# Side-chain swaps in a minibinder against a Myxococcales methyltransferase

The surface covered by the binder comprised a helix, a strand and neighbouring loops of a methylated-DNA--protein-cysteine methyltransferase from unclassified Myxococcales. The binder was a helical protein of 63 residues. All structures, and every gain, loss or lack of change described here, were computational estimates rather than measurements.

Target sequence: MSSSRAAPEIWTVDRLGTALPLLISLDEEDAIVHISLGGRLAPLERFASRHRARLRVETRKTAARRQLVEYFAGRRRRFDLRVRLLGTPFQREAWRALVEIPYGETRSYAQQAERLGNIAASRAVGRANALNPVPIVVPCHRVIGHDGGLTGFGGGLPAKRWLLDLEDPQRSLFVTSPRIRAAGRVEAVAAG

Starting binder: MSYEERLQKAFIEAILELERIRQKTKDKEIRRELSKIIRKLMEIYFKLFPDGWDELEEAYRKR

This is the structural model for those sequences.
Amino acid sequence: MSSSRAAPEIWTVDRLGTALPLLISLDEEDAIVHISLGGRLAPLERFASRHRARLRVETRKTAARRQLVEYFAGRRRRFDLRVRLLGTPFQREAWRALVEIPYGETRSYAQQAERLGNIAASRAVGRANALNPVPIVVPCHRVIGHDGGLTGFGGGLPAKRWLLDLEDPQRSLFVTSPRIRAAGRVEAVAAG
Amino acid sequence: MSYEERLQKAFIEAILELERIRQKTKDKEIRRELSKIIRKLMEIYFKLFPDGWDELEEAYRKR
Repeated sequence: MSSSRAAPEIWTVDRLGTALPLLISLDEEDAIVHISLGGRLAPLERFASRHRARLRVETRKTAARRQLVEYFAGRRRRFDLRVRLLGTPFQREAWRALVEIPYGETRSYAQQAERLGNIAASRAVGRANALNPVPIVVPCHRVIGHDGGLTGFGGGLPAKRWLLDLEDPQRSLFVTSPRIRAAGRVEAVAAG
Repeated sequence: MSYEERLQKAFIEAILELERIRQKTKDKEIRRELSKIIRKLMEIYFKLFPDGWDELEEAYRKR
């Protein structure tokens, strides 16, 4: 089995010079499969190898490129993009729940675990979020510690802080619930 | 240490120092302005040091 086998999937890789550098990878149907924060090739190469994909570097005018450029410019708050989530069933469930968190809002790890039907799964949610292959579009940066602290290991903290500051530069550590100032009361809040 | 390495280290130190100050500051307007400055410093850092992502992330973890 030296040279002949089923042809590997081709992912096209586009480098964006946004304020945080990105490599975005699209499958053959133009769904986003990976975003490398920092524009780093090595994490993308490991991910592509794990999923038996080959990489072709190609700058194209895509909806993904346009919408991410608009997002970093502060002109876009929601994405209308197709995303293909490669992961375990639990990981995909956790990542889909992230998409529900609106721009400028945050949730705790416990809140996300509770949404998944298991309040005790906060650590597993944290691990799944750290492995999110499509950050920003799948907004893992919007999940933070209960006290407002940024927790985690690996490559997310500077970017996470940058993205949170972009989305809500007025964030206050004195608010115990989203969007409510310390002086206010949360009475019969209808929208959430 | 090369001048480039010293410049990179100086950027990292400036970013982390301002982050530390921001965390202790209660004035909302000062925090807002610090956030803008930190974001701009990080943007410039990545333009000057496109391979410097790991160094910045490691420095954040150490503090």

Each candidate was made from and compared with the best design so far, called the template. All swaps were in the binder.

## The interface periphery

The first candidate carried E57I in helix 3, where the glutamate lay against target P158. With this swap, the binder was predicted to rank alongside the template, which was retained. Isoleucine still touched P158, suggesting that this contact needed no charge. Binder W53 gained target P21 but lost its hydrogen bond to the target G155 backbone, and binder L56 left P158.

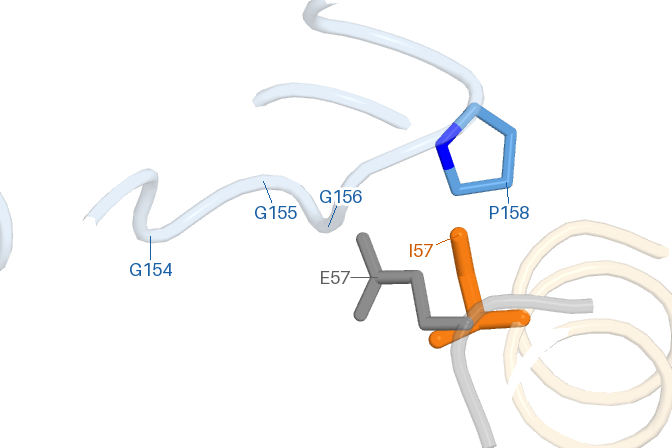
E57I near target G154, G155, G156 and P158, with the old side chain gray, the new one orange and target residues blue. Here and below, any dashes link polar atoms that lie close in one sampled model; some don't hold up in repeat predictions, and the text doesn't count them.

R22Y in helix 1 was paired with R63E at the C-terminus. R22 formed a salt bridge with target D165, close to target R161, whereas R63 had no stable contact. The pair produced weaker predicted binding and was dropped. No reliable binding geometry emerged. Loss of the salt bridge was a plausible cause, although the swaps were not separated.

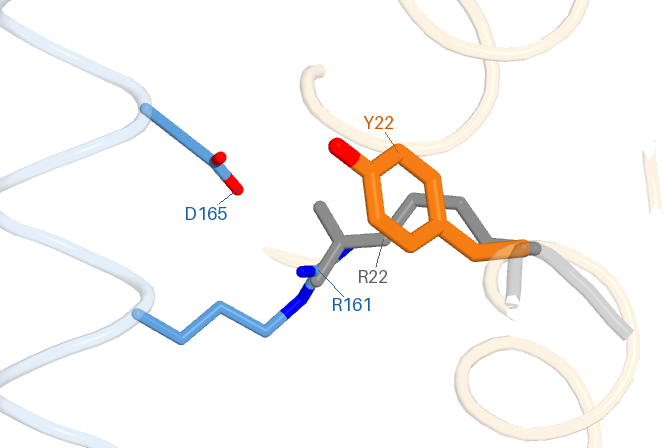
R22Y beside target R161 and D165.

D54W replaced a helix 3 aspartate that paired with target R40. The modelled association deteriorated sharply, and the template stood. The binder could not be placed with confidence, perhaps because a bulky, neutral ring had replaced the arginine's charge partner.

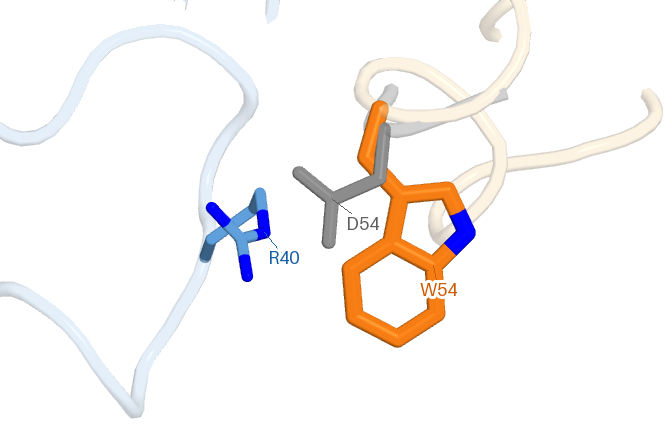
D54W near target R40, with the candidate overlaid on the earlier pose.

R31K and E43F were combined in helix 2, where R31 had no persistent contact and E43 rested on target A19. This candidate was predicted to rank far below the template and was discarded. Its position on the target was uncertain. Phenylalanine may have been poorly accommodated beside A19, but the lysine could not be excluded as a cause.

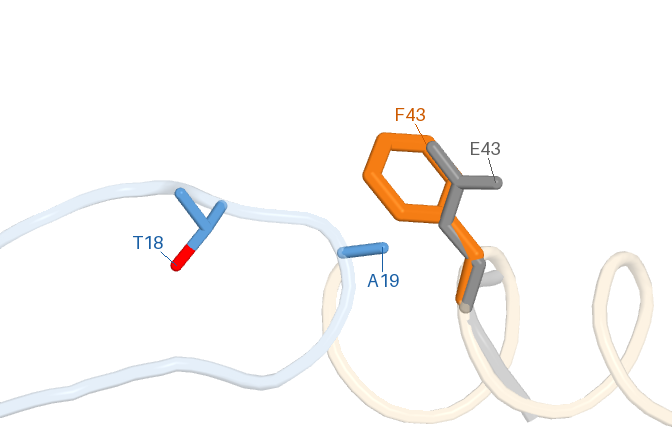
E43F near target T18 and A19, superimposed on the earlier pose.

## Around P158 and the flanking loops

S35A in helix 2 accompanied E57D. S35 only grazed target D165, and E57 contacted target P158. Together they produced tighter predicted binding, and the candidate became the template. A35 settled against target D165 and P169, and binder R32 also reached P169. D57 kept P158, added target G156 and hydrogen-bonded to the target L157 backbone. The shorter acid may have suited that backbone, and alanine favors helices, so either swap could have contributed.

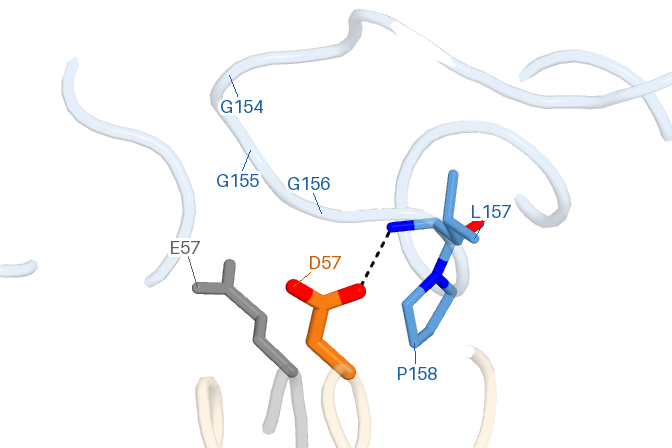
E57D beside target G154 through P158.

W53Y altered a helix 3 tryptophan that contacted target L20, L37, G38, R40 and A159 and hydrogen-bonded to the G155 backbone. The computed association deteriorated, so tryptophan was kept. Tyrosine preserved that bond, added one to the A159 backbone and touched G156 and P158, but lost both leucines. Binder R63 also approached the like-charged target R161. The extra polar contact apparently did not make up for the larger ring's hydrophobic reach.

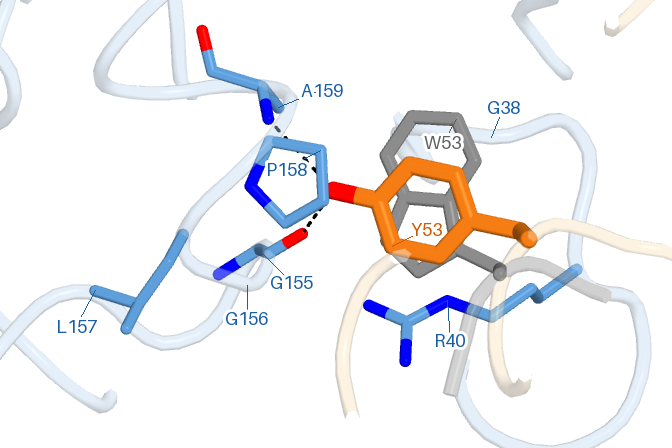
W53Y among target G38, R40 and G155 through A159.

F46Y added a hydroxyl to a helix 2 ring lying on target L20 and P21. The binder was predicted to rank far above the template and replaced it. Y46 touched the same residues, so the contacts did not explain the gain. A hydroxyl might suit a partly exposed ring edge, but this remained conjecture.

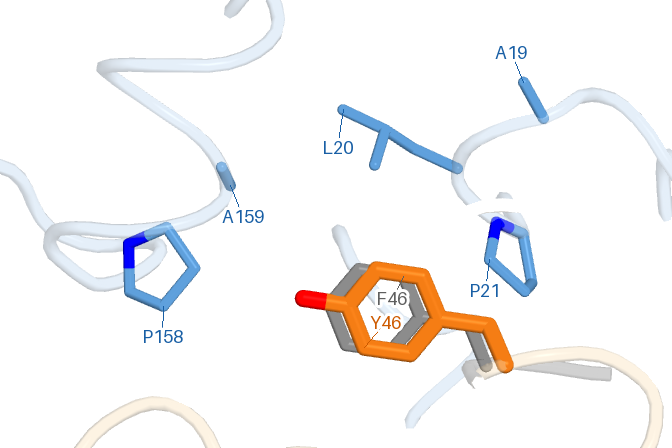
F46Y with target A19, L20, P21, P158 and A159.

R32I and L56A changed residues that contacted target P169 from helix 2 and target P158 from helix 3, respectively. They produced much weaker predicted binding and were not retained. No dependable complex was obtained. Shortening L56 may have uncovered the proline, although the loss of R32 could also have mattered.

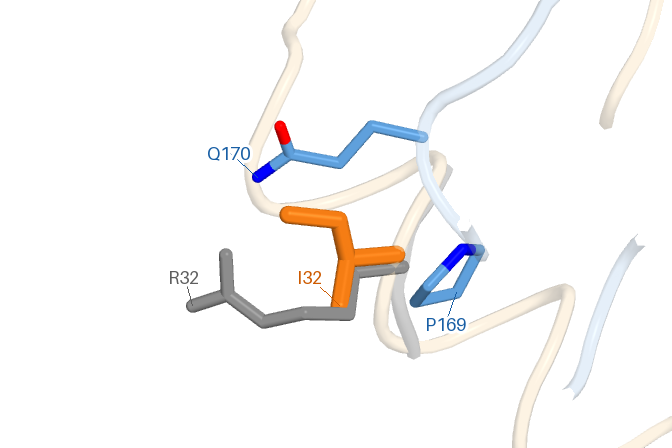
R32I near target P169 and Q170, overlaid on the earlier pose.

D57L replaced the aspartate that touched target G156 and P158 and bonded to the L157 backbone. The predicted association worsened, and D57 stayed. Leucine contacted only P158. Binder W53 lost target L20 and its G155 bond, and binder Y60 lost target V175. Since isoleucine had matched glutamate here, the penalty probably reflected the loss of aspartate's backbone bond more than any intolerance of nonpolar groups.

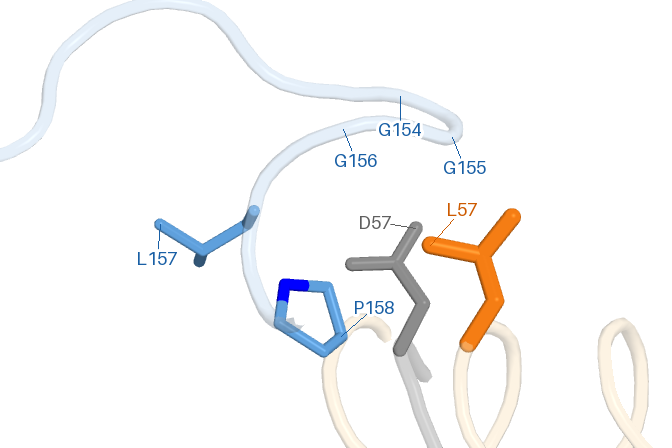
D57L beside target G154 through P158.

## The charged R161–D165 patch and the L37 site

R22E reversed the charge that paired with target D165 near target R161. The candidate was predicted to rank far below the template and was set aside. E22 formed a salt bridge with R161 instead, but the binder shifted, and its R32 and A35 lost target P169 and D165, respectively. Pairing with D165 therefore seemed more valuable than relieving repulsion from R161.

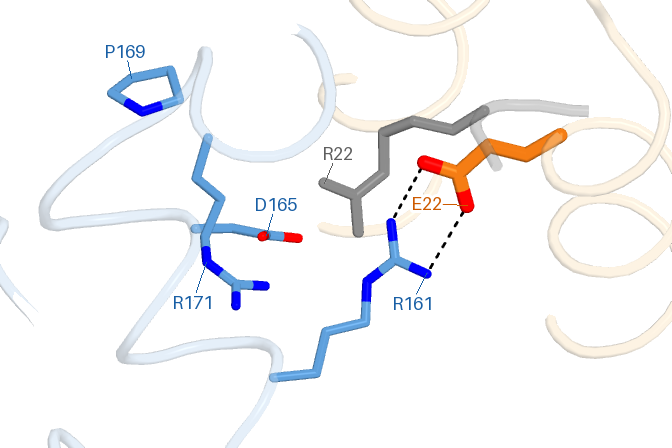
R22E with target R161, D165, P169 and R171.

R22V and R32S removed the arginines that met target D165 and P169, respectively. The result was much weaker computed binding, leaving the template unchanged. Neither short replacement held a contact, and binder A35 and Y60 lost target P169 and V175. Insufficient reach was a likely explanation, though the blame could not be apportioned.

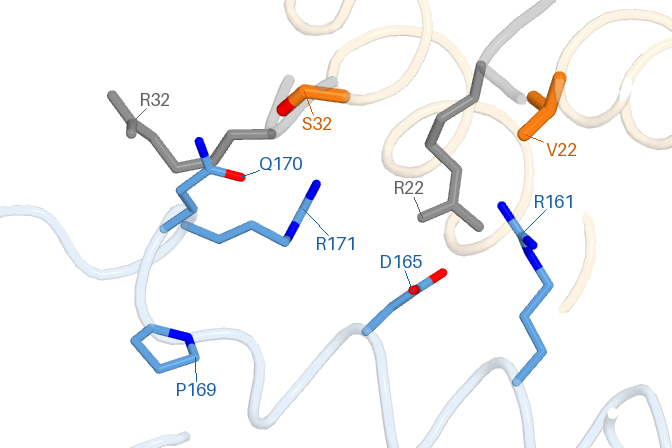
R22V and R32S near target R161, D165, P169, Q170 and R171.

W53N put a small amide in place of the ring spanning target L20, L37, G38, R40 and A159. The modelled association deteriorated greatly, and the swap was rejected. Asparagine merely brushed L37, G38, R40 and G155, while binder A35 and Y60 also lost contacts. It was probably too small and polar to fill the site.

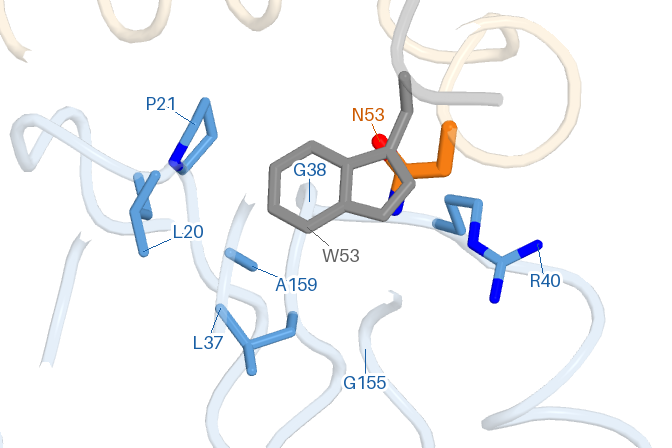
W53N among target L20, P21, L37, G38, R40, G155 and A159.

E19P in helix 1 came with R61K in helix 3. E19 formed a salt bridge with target R161 while lying near the like-charged D165, and R61 touched target L157. The binder was predicted to rank far below the template and was not pursued. Its placement was unresolved. Proline could have distorted the helix as well as removing the charge, but its effect was not isolated.

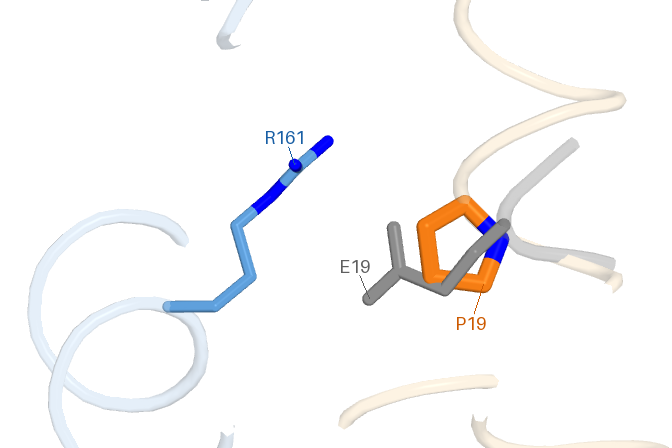
E19P near target R161, superimposed on the earlier pose.

W53H exchanged the tryptophan, with its leucine contacts and its bond to the target G155 backbone, for a smaller ring. It produced much weaker predicted binding and was dropped. Histidine kept that bond but otherwise touched only R40, and binder Y60 lost target V175. As with tyrosine, hydrogen bonding appeared unable to substitute for nonpolar coverage.

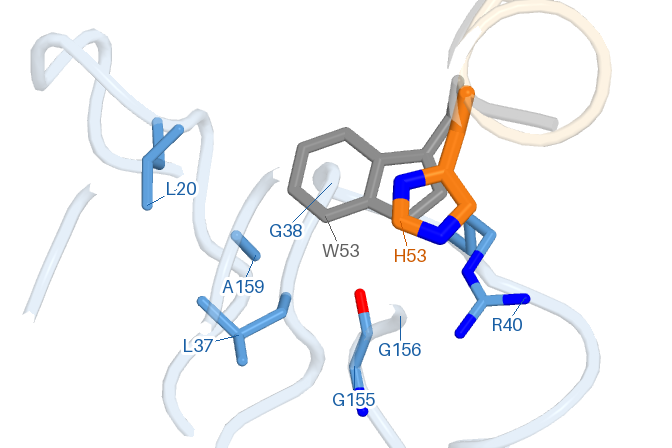
W53H with target L20, L37, G38, R40, G155, G156 and A159.

## The W162 helix and the following loop

Y3E and Q23N both lay in helix 1. Y3 had no lasting target contact, whereas Q23 hydrogen-bonded to the target L173 backbone. The predicted association improved, and this candidate became the template. E3 made no stable contact either, and N23 only skimmed target R161. Binder E19 lost its salt bridge to R161 but also its unfavorable proximity to D165, and binder A35 lost P169. These changes gave no clear explanation for the gain.

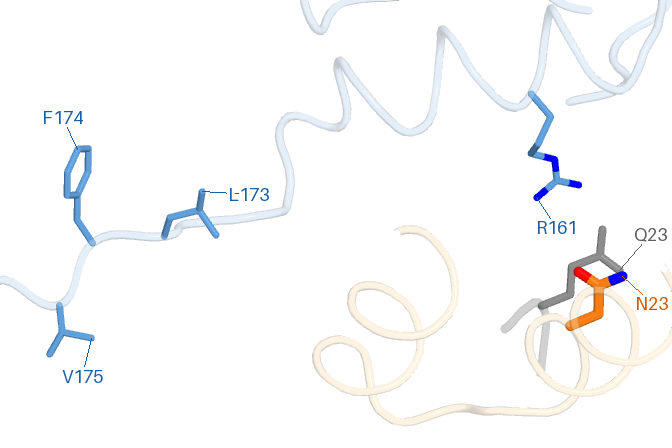
Q23N near target R161, L173, F174 and V175.

R32I was next paired with E43Y. In this template R32 lay against target R171, and E43 against target A19. The candidate was predicted to rank far below the template and was discarded. I32 touched P169 and Q170 instead, Y43 remained on A19, and binder E19 regained its R161 salt bridge. The contacts did not account for the decline, although each swap replaced a charged side chain with a more hydrophobic one.

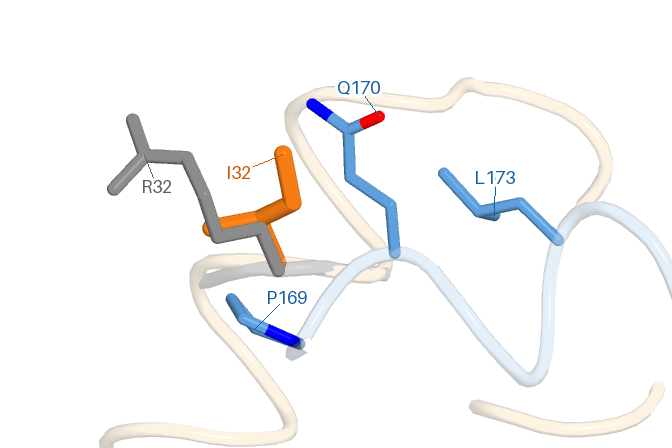
R32I near target P169, Q170 and L173, with the earlier binder overlaid on the new pose.

R39N shortened a helix 2 arginine that lay across target W162, D165 and L166 and hydrogen-bonded to W162 through its backbone. The swap produced weaker predicted binding, so R39 remained. The binder moved. N39 kept W162 and added hydrogen bonds to R161 and the W162 backbone, and binder E19 again paired with R161. These gains apparently did not offset losing the reach to D165 and L166.

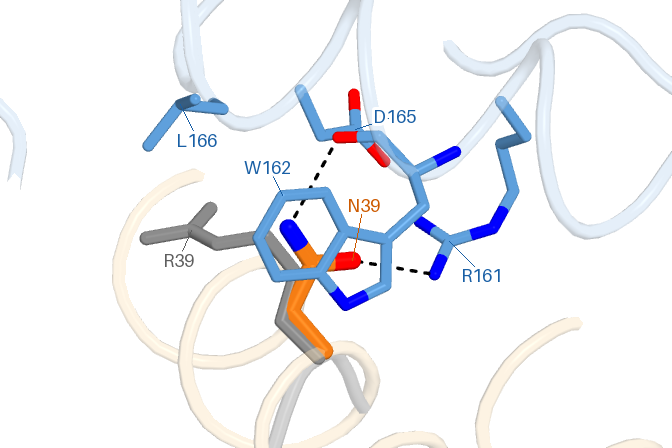
R39N with target R161, W162, D165 and L166, with the earlier binder overlaid on the new pose.

R39P placed proline at the same position over target W162, D165 and L166. The computed association deteriorated severely, and the swap was not adopted. P39 retained W162, including the backbone bond, and D165, but lost L166. The binder shifted, and its A35 left D165. Proline probably combined inadequate reach with strain in helix 2.

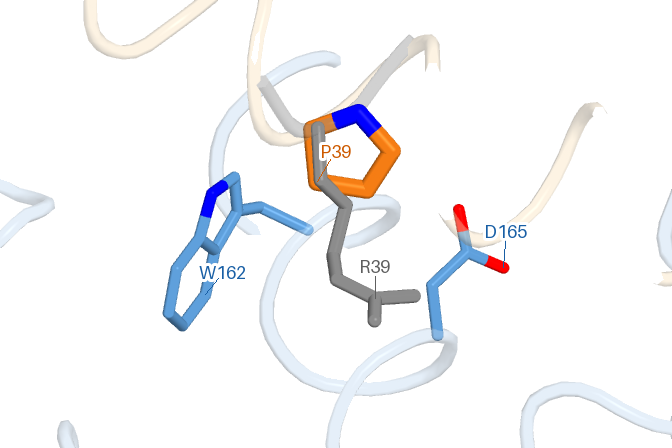
P39 from the R39P swap near target W162 and D165, with the earlier binder overlaid on the new pose.

## The interface as a whole

The best design carried Y3E, Q23N, S35A, F46Y and E57D. It was predicted to bind far better than the starting binder, with a confidently modelled interface.

Final binder: MSEEERLQKAFIEAILELERIRNKTKDKEIRRELAKIIRKLMEIYYKLFPDGWDELDEAYRKR

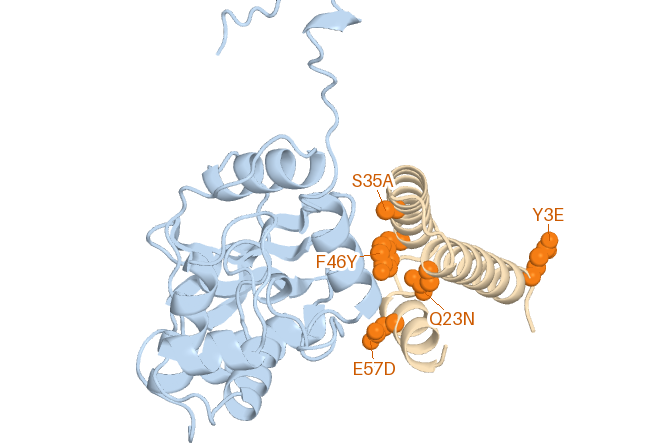
The final complex, with the target pale blue, the binder pale orange and side chains that differ from the start as orange spheres.

The predictions favored a large aromatic at binder position 53, with tryptophan covering target L20, L37 and A159, and tyrosine at 46 over target L20 and P21. They favored a short acid at 57 beside the target L157 backbone and aspartate at 54 opposite target R40. Long, positive side chains were preferred at 22, pairing with target D165, and at 39, spanning target W162 to L166. Binder M42, L56 and Y60 surrounded target P158, although none was varied alone. Support for E3, N23, R32, A35 and E43 came only from paired swaps.

The predictions disfavored smaller residues at 53 or 39, charge reversal at 22, leucine at 57 and tryptophan at 54. Candidates with proline in an interface helix or an aromatic at 43 also fared poorly, though most of these carried a second swap. New hydrogen bonds or salt bridges did not improve predicted binding when they came at the cost of the contacts made by R22, R39 or W53.